# A nanobody against the phosphocarrier protein HPr

The target is an HPr family phosphocarrier protein from Nocardioides, or possibly one domain of it. Its binding site spans a face of beta strands and a neighboring helical stretch, with acidic side chains among small polar and nonpolar ones. The binder is a 122-residue nanobody that approaches with its three CDR loops.

Target sequence: MTPKRSALGEPEPEPDEPGPSDQGGSASPTHASVTLTLINPTGLHARPAAQLATALGQLDAEVVVAANGRTADGASSLELLTLGTEQGSEITVSASGPDAQRAVDTARTLVEDGFGELEQDQPAT

Starting nanobody: QVQLQESGGGLVQAGGSLRLSCAAAGRTDSIKTVGWFRQAPGKEREFVGTMHLRIRVTYYADSVKGRFIISRDNAKNTVYLQMNSLKPEDTAVYYCAASVRLSGIAGYYDYWGQGTQVTVSS

Backbone model:
Amino acid sequence: MTPKRSALGEPEPEPDEPGPSDQGGSASPTHASVTLTLINPTGLHARPAAQLATALGQLDAEVVVAANGRTADGASSLELLTLGTEQGSEITVSASGPDAQRAVDTARTLVEDGFGELEQDQPAT
Amino acid sequence: QVQLQESGGGLVQAGGSLRLSCAAAGRTDSIKTVGWFRQAPGKEREFVGTMHLRIRVTYYADSVKGRFIISRDNAKNTVYLQMNSLKPEDTAVYYCAASVRLSGIAGYYDYWGQGTQVTVSS
């Protein structure tokens, strides 16, 4: 008969190590959402989609981008391409997780910068 | 592995309501997205709506917005599709689908139910 181990010291109470903040109230929401209008000429074409997916994929949050009746994983450039967006398209970015607000802010900044495409009247050539 | 079973289909008069259920069994912890789809005879399967479970966001096809509501009961591992103000053009086989990814795109769903018939008579 196999001796059973007393499973000492193990597991973790999934602690509610709730925010270490003294105030108790969370300063960073775990859910965030924003609706943005794409202002760059190519919308979420290959390069903008890759920029967005790379930036969002580095965050500790699940992020979904919705447009044209579809949703895409915000960390997947291939899925972002399938949304079929173009200049003027509206997208909704929704996030959950510790970095949810940061994800929304990151998406807003990239969209407002036009993914670096808004300076075409000043081309580097 | 995940198994999905739809229920709650049937015959209803136009203007009526039905609630479909999608019960999940198996390794359901990994599911991130549940979608509802429908297919009328002779037509392509079409998207109805999706729920991204942890984000708690739903999204609907335009044809059903304001009439259909996706909701969830975690205690029962069940997602619902409440269908209100039903029209004859809502007649179809309704499928639930689940994905271990955040994707809501058709074809990214890893698991599909068998479907349940909804018939809306005028």

The structures and binding effects described here are a model's best guesses, and none has been measured. Numbering runs sequentially along each chain, without an antibody scheme. Each variant makes one edit to the incumbent, the best nanobody so far, and is compared with it.

## CDR1, CDR2 and the strand face

Binder H52, in CDR2, rests against target V64 and T71 and hydrogen-bonds to T71. What does H52N do?

Predicted affinity decreases sharply. The model cannot place this variant with confidence. Asparagine can form hydrogen bonds, but it probably lacks the reach and flat surface that the histidine ring offers here.

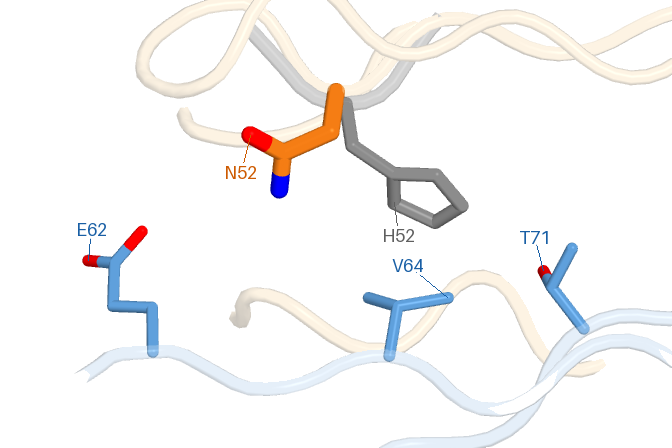
H52N laid onto the earlier pose near target E62, V64 and T71, with the old side chain gray, the new one orange and target residues blue. Dashes in these pictures mark polar contacts in a single prediction; the text goes by what most predictions agree on, which may be fewer bonds.

Binder I55, also in CDR2, lies across target E62, V63, V64, S94 and S96. How does I55V fare?

It is a better predicted binder and becomes the incumbent. The nanobody resettles, with valine touching target E62, V64, S94, A95 and S96, while binder R56 gives up a hydrogen bond to target H31. Valine keeps isoleucine's branched, nonpolar character with one carbon fewer, which may fit more easily against the strands.

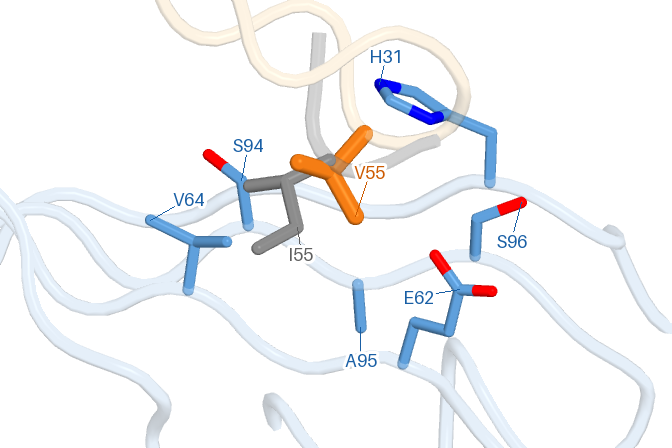
I55V, with the old binder laid onto the new pose, among target H31, E62, V64, S94, A95 and S96.

In CDR1, binder K32 leans on target E62 and forms a salt bridge with it. What follows from K32F?

Predicted binding is much weaker, and no reliable pose emerges. A rigid, nonpolar ring is presumably a poor neighbor for a carboxylate that had a flexible, positively charged chain beside it.

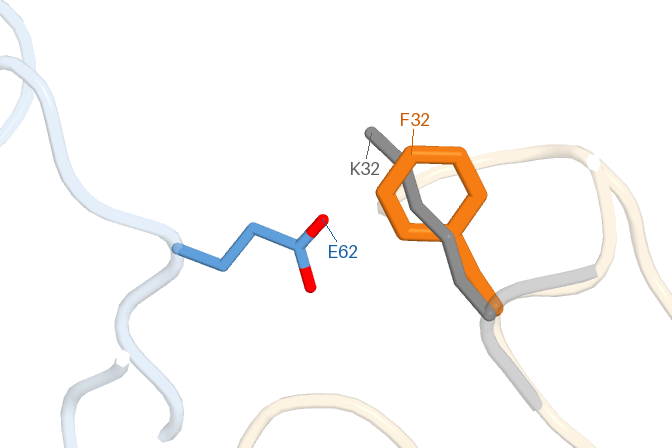
K32F laid onto the earlier pose beside target E62.

## Around the target's T71 strand

Binder G104, in CDR3, has no lasting contact with the target. What happens with G104S?

The predicted effect is positive, and the edit joins I55V in the incumbent. Serine hydrogen-bonds to target T71, and as the nanobody moves, binder K32 loses its salt bridge to target E62. That bridge is therefore dispensable in this pose. The gain may come from the new bond, or from serine making the loop less flexible.

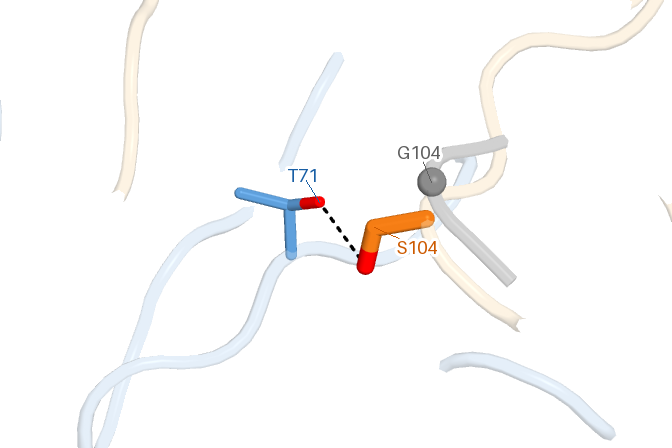
G104S beside target T71.

Binder V57, in CDR2, only grazes target T71 and S94. Does V57T make a difference?

Predicted affinity increases greatly, so the incumbent now carries I55V, G104S and V57T. Threonine itself merely brushes target S94, but CDR3 engages differently in the new pose. The backbone of binder L102 hydrogen-bonds to target T71, and binder S103 settles against target E79, bonding through its backbone in place of its side chain. Threonine has nearly valine's shape with a hydroxyl replacing a methyl, and its benefit seems indirect, since its own contacts explain little.

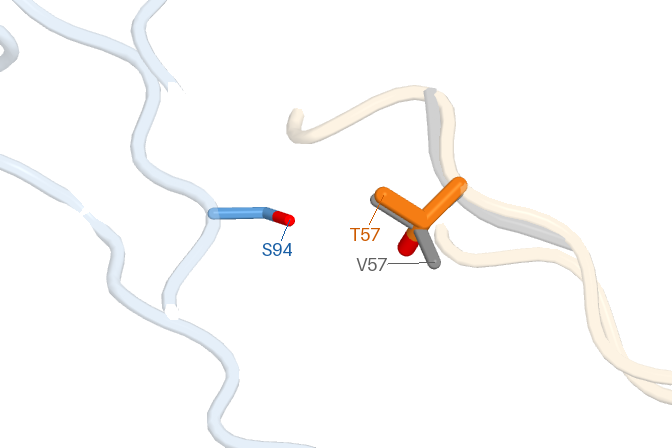
V57T, with the old binder laid onto the new pose, near target S94.

Binder H52 still touches target V64 and T71 and hydrogen-bonds to the latter. What comes of H52F?

This variant is a far poorer predicted binder. Phenylalanine touches the same residues but cannot make the hydrogen bond, and the altered pose separates binder S103 from target E79. Taken with H52N, this suggests that the position needs both a ring and a polar atom, which histidine combines.

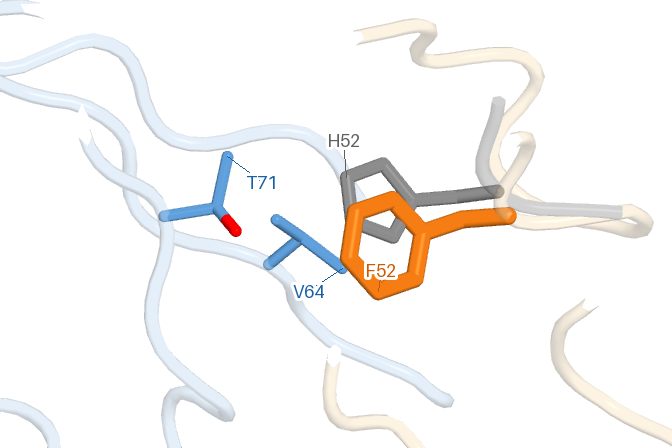
H52F against target V64 and T71.

Binder Y59, in CDR2, began against target A66, G69 and T71 but has no persistent contact in the incumbent. What is the effect of Y59S?

Predicted binding is weaker. Serine hydrogen-bonds to the backbone of target G69, and the nanobody moves. Binder V55, T57 and S103 gain contacts, but binder R54 and L102 lose their backbone bonds to target H31 and T71, respectively. The tyrosine may help support the incumbent's pose even without steadily touching the target.

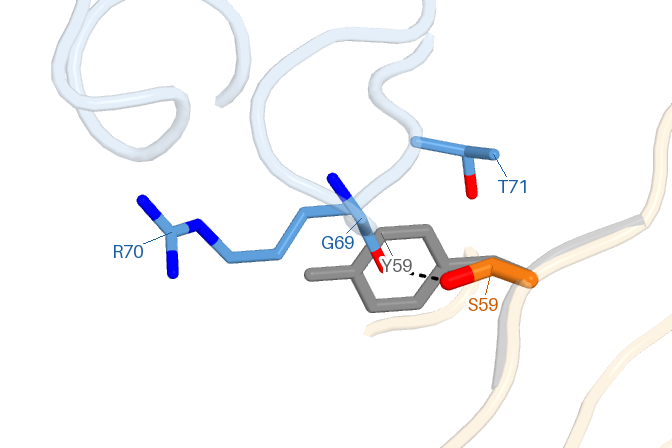
Y59S, with the old binder laid onto the new pose, near target G69, R70 and T71.

## The E79 helix and the strands near H31

Binder Y108, in CDR3, lies against E79 on the target's helix. How does Y108H compare?

The predicted effect is strongly negative. Histidine still touches target E79, and binder S104 gains a hydrogen bond to target T71. However, the backbone bonds from binder L102 to target T71 and from binder S103 to target E79 both disappear. The smaller ring may be unable to brace CDR3 as tyrosine does.

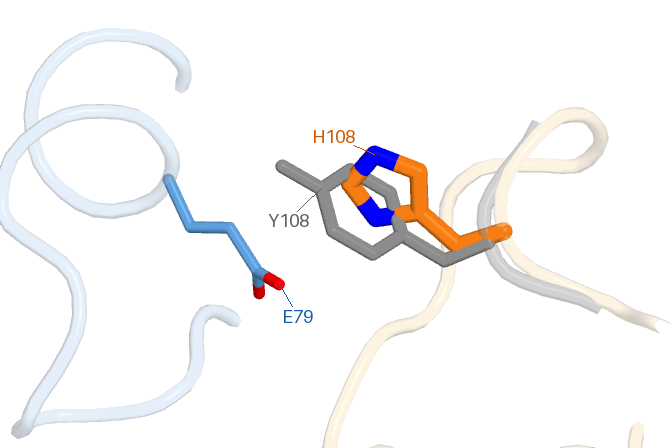
Y108H, with the old binder laid onto the new pose, beside target E79.

Binder V55 now nestles against target E62, V64 and S94. What about V55K?

Predicted affinity falls steeply, and the model finds no convincing placement. Although the acidic target E62 is nearby, a long, charged side chain probably cannot fit where compact valine sits.

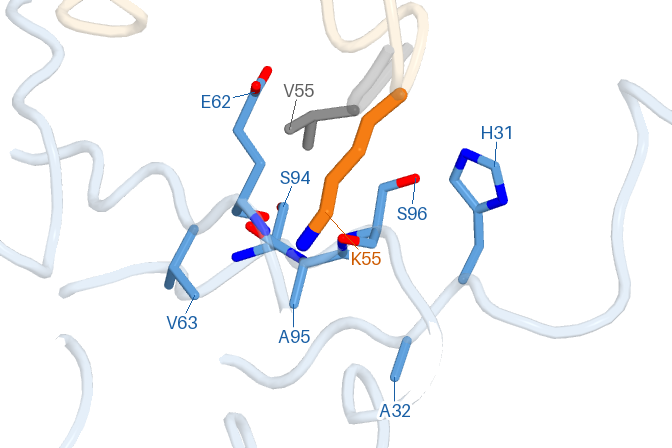
V55K laid onto the earlier pose among target H31, A32, E62, V63, S94, A95 and S96.

Binder R56, in CDR2, rests against target H31. Where does R56N lead?

It gives a much poorer predicted binder. Asparagine keeps no regular contact with the target, and in the changed pose binder R54, L102 and S103 lose backbone bonds to target H31, T71 and E79, respectively. Asparagine may favor a different loop shape, but the local contacts do not explain so broad a change.

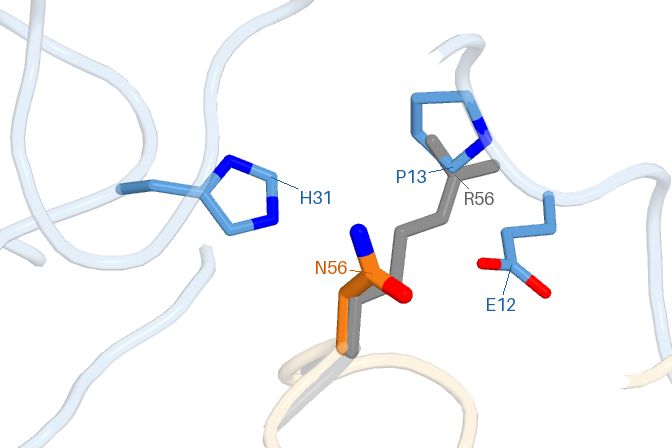
R56N, with the old binder laid onto the new pose, near target E12, P13 and H31.

Binder Y108 has the acidic target E79 as its partner. What does Y108K bring?

Predicted binding is far weaker. Lysine forms no salt bridge, or any other lasting contact. Binder R56 and S103 gain side-chain hydrogen bonds to target H31 and E79, respectively, but the backbone bonds of binder L102 and S103 are lost again. An opposite charge apparently cannot replace the broad tyrosine ring.

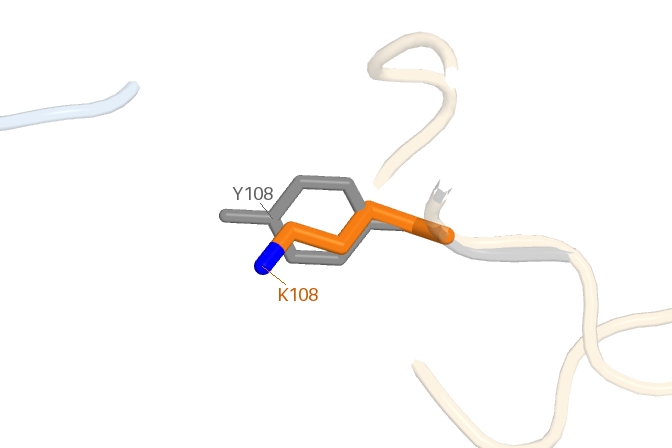
Y108K, with the old binder laid onto the new pose and no target residue close enough to be drawn.

## The tip of CDR3

In the incumbent, binder S104 sits tightly against target T71, with hydrogen bonds involving the backbones and side chains of both. How does S104Y turn out?

Predicted affinity decreases markedly. Tyrosine makes only glancing contact with target T71, and binder R54 and L102 lose their backbone bonds to target H31 and T71, respectively. New contacts elsewhere, including the restored salt bridge from binder K32 to target E62, do not compensate. The ring is probably too large to let the loop approach the strand closely.

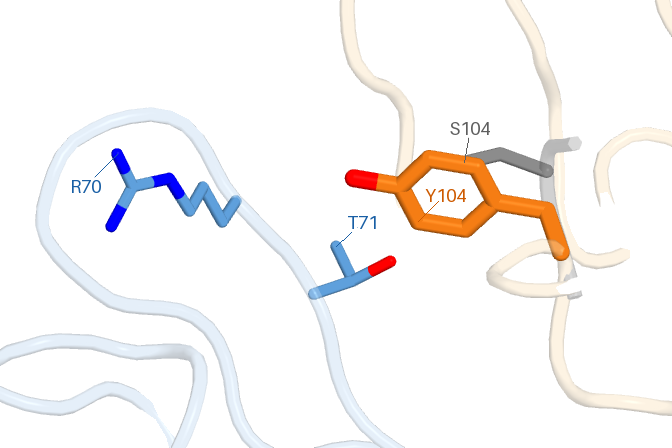
S104Y, with the old binder laid onto the new pose, near target R70 and T71.

Next along the loop, binder I105 touches target R70 and T82. What results from I105Y?

The predicted effect is large and negative. Tyrosine holds on to neither residue. Binder S104 gains a hydrogen bond to target T71, but the backbone bonds of binder L102 and S103 vanish as the nanobody moves. This spot between strand and helix seems to suit a branched aliphatic group better than a long aromatic one.

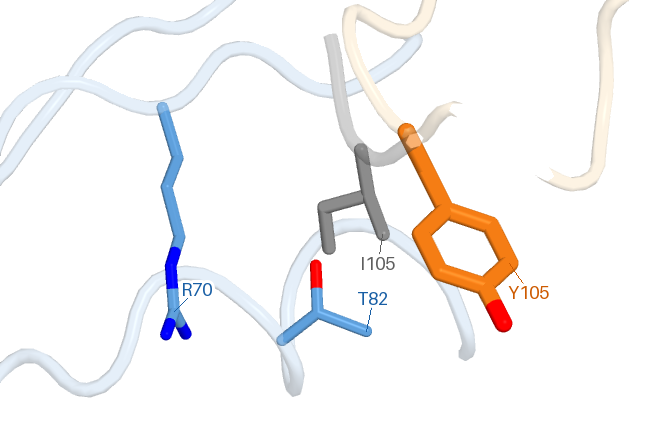
I105Y near target R70 and T82.

The side chain of binder L102 meets target E62, V64 and D73, while its backbone bonds to target T71. How does L102F perform?

It is a considerably poorer predicted binder. Phenylalanine keeps all those contacts, though the pose changes and binder K32 parts from target E62. The ring may crowd this area, but the contacts alone do not account for the size of the drop.

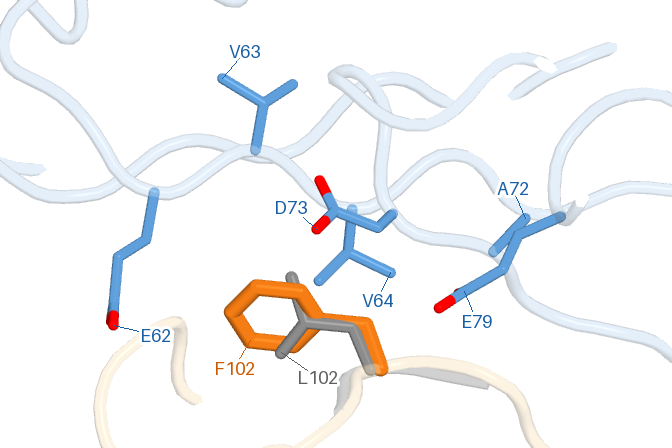
L102F among target E62, V63, V64, A72, D73 and E79.

## From the strands across to the helix

Returning to binder V55, which lies against target E62, V64 and S94, what does V55S do?

Predicted binding is much weaker. Serine only skims target E62 and S96, and binder R54 loses its salt bridge to target E62 and its backbone bond to target H31. The displaced nanobody finds new contacts, including target S6 and L8 near the N-terminus. With isoleucine, lysine and serine all behind valine, the position appears to favor a compact, nonpolar branch.

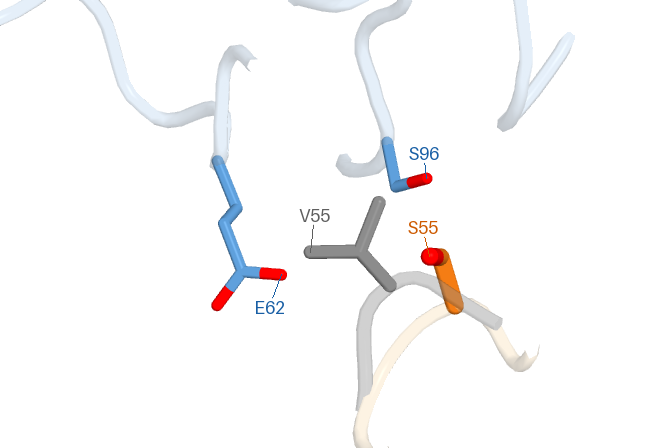
V55S, with the old binder laid onto the new pose, near target E62 and S96.

Binder R56 touches only H31 on the target. What happens when R56G removes its side chain?

Predicted affinity is essentially unchanged, and the incumbent stays. The nanobody shifts and glycine makes no lasting contact, yet the other interactions survive. The arginine's contact thus looks dispensable, so the drop with R56N more likely reflects something particular to asparagine.

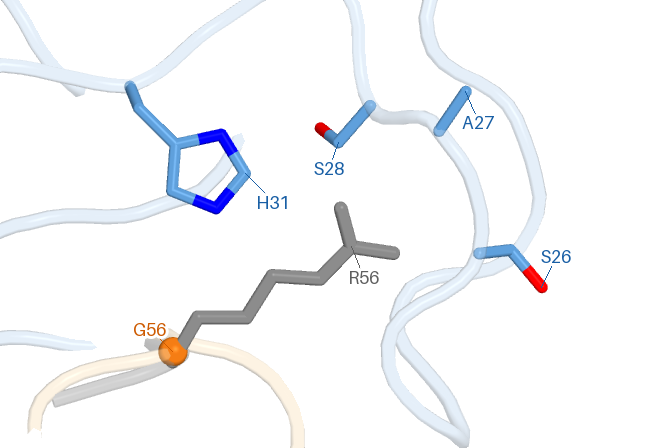
R56G near target S26, A27, S28 and H31.

At binder Y108, against target E79, what is the effect of Y108L?

Predicted affinity decreases substantially. Leucine scarcely reaches target E79, and although binder S104 gains a hydrogen bond to target T71, the backbone bonds of binder L102 and S103 are lost. Histidine, lysine and leucine all give up these same bonds, which suggests that tyrosine helps hold CDR3 in position.

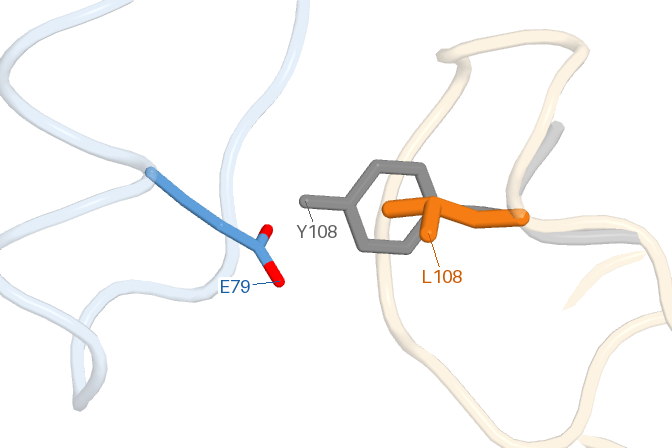
Y108L, with the old binder laid onto the new pose, beside target E79.

## What this target wants from a binder

The best design overall carries I55V, V57T and G104S. It is a far better predicted binder than the starting nanobody, and its interface is modelled with confidence.

Final nanobody: QVQLQESGGGLVQAGGSLRLSCAAAGRTDSIKTVGWFRQAPGKEREFVGTMHLRVRTTYYADSVKGRFIISRDNAKNTVYLQMNSLKPEDTAVYYCAASVRLSSIAGYYDYWGQGTQVTVSS

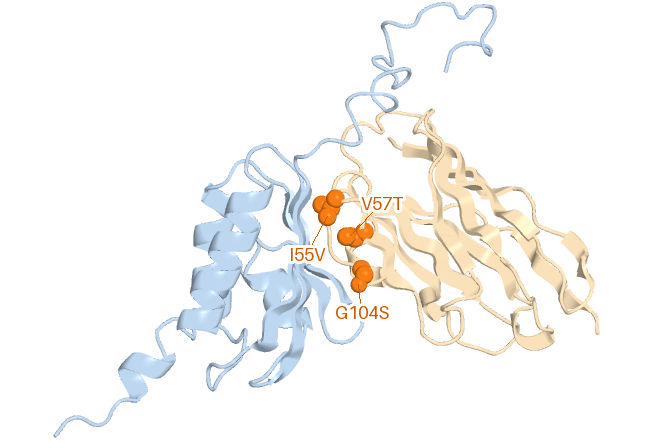
The whole final complex, with the target pale blue, the binder pale orange and the side chains that differ from the start as orange spheres.

On the strand face, the predictions favor histidine at binder position 52, offering a ring and a hydrogen bond to target T71, and a compact valine at 55 against target E62, V64 and S94. Binder R54, never edited, supplies a salt bridge to target E62 and backbone bonds to target H31 and S96. Lysine is preferred to phenylalanine at binder position 32, even though its salt bridge can be spared.

In CDR3, they favor close backbone contact with target T71 and E79. That goes with leucine at binder position 102, the unedited serine at 103, a small hydrogen-bonding serine at 104, isoleucine at 105 against target R70 and T82, and tyrosine at 108 against target E79. At the margins, binder T57 and Y59 seem to help indirectly, while position 56 accepts arginine or glycine but not asparagine.

The predictions argue against aromatic rings at binder positions 32, 102, 104 and 105, against lysine or serine at 55, and against placing lysine at 108 simply because a target acid is near. Above all, they favor keeping the CDR3 backbone seated, since several variants that gain a hydrogen bond while losing that arrangement are poorer predicted binders.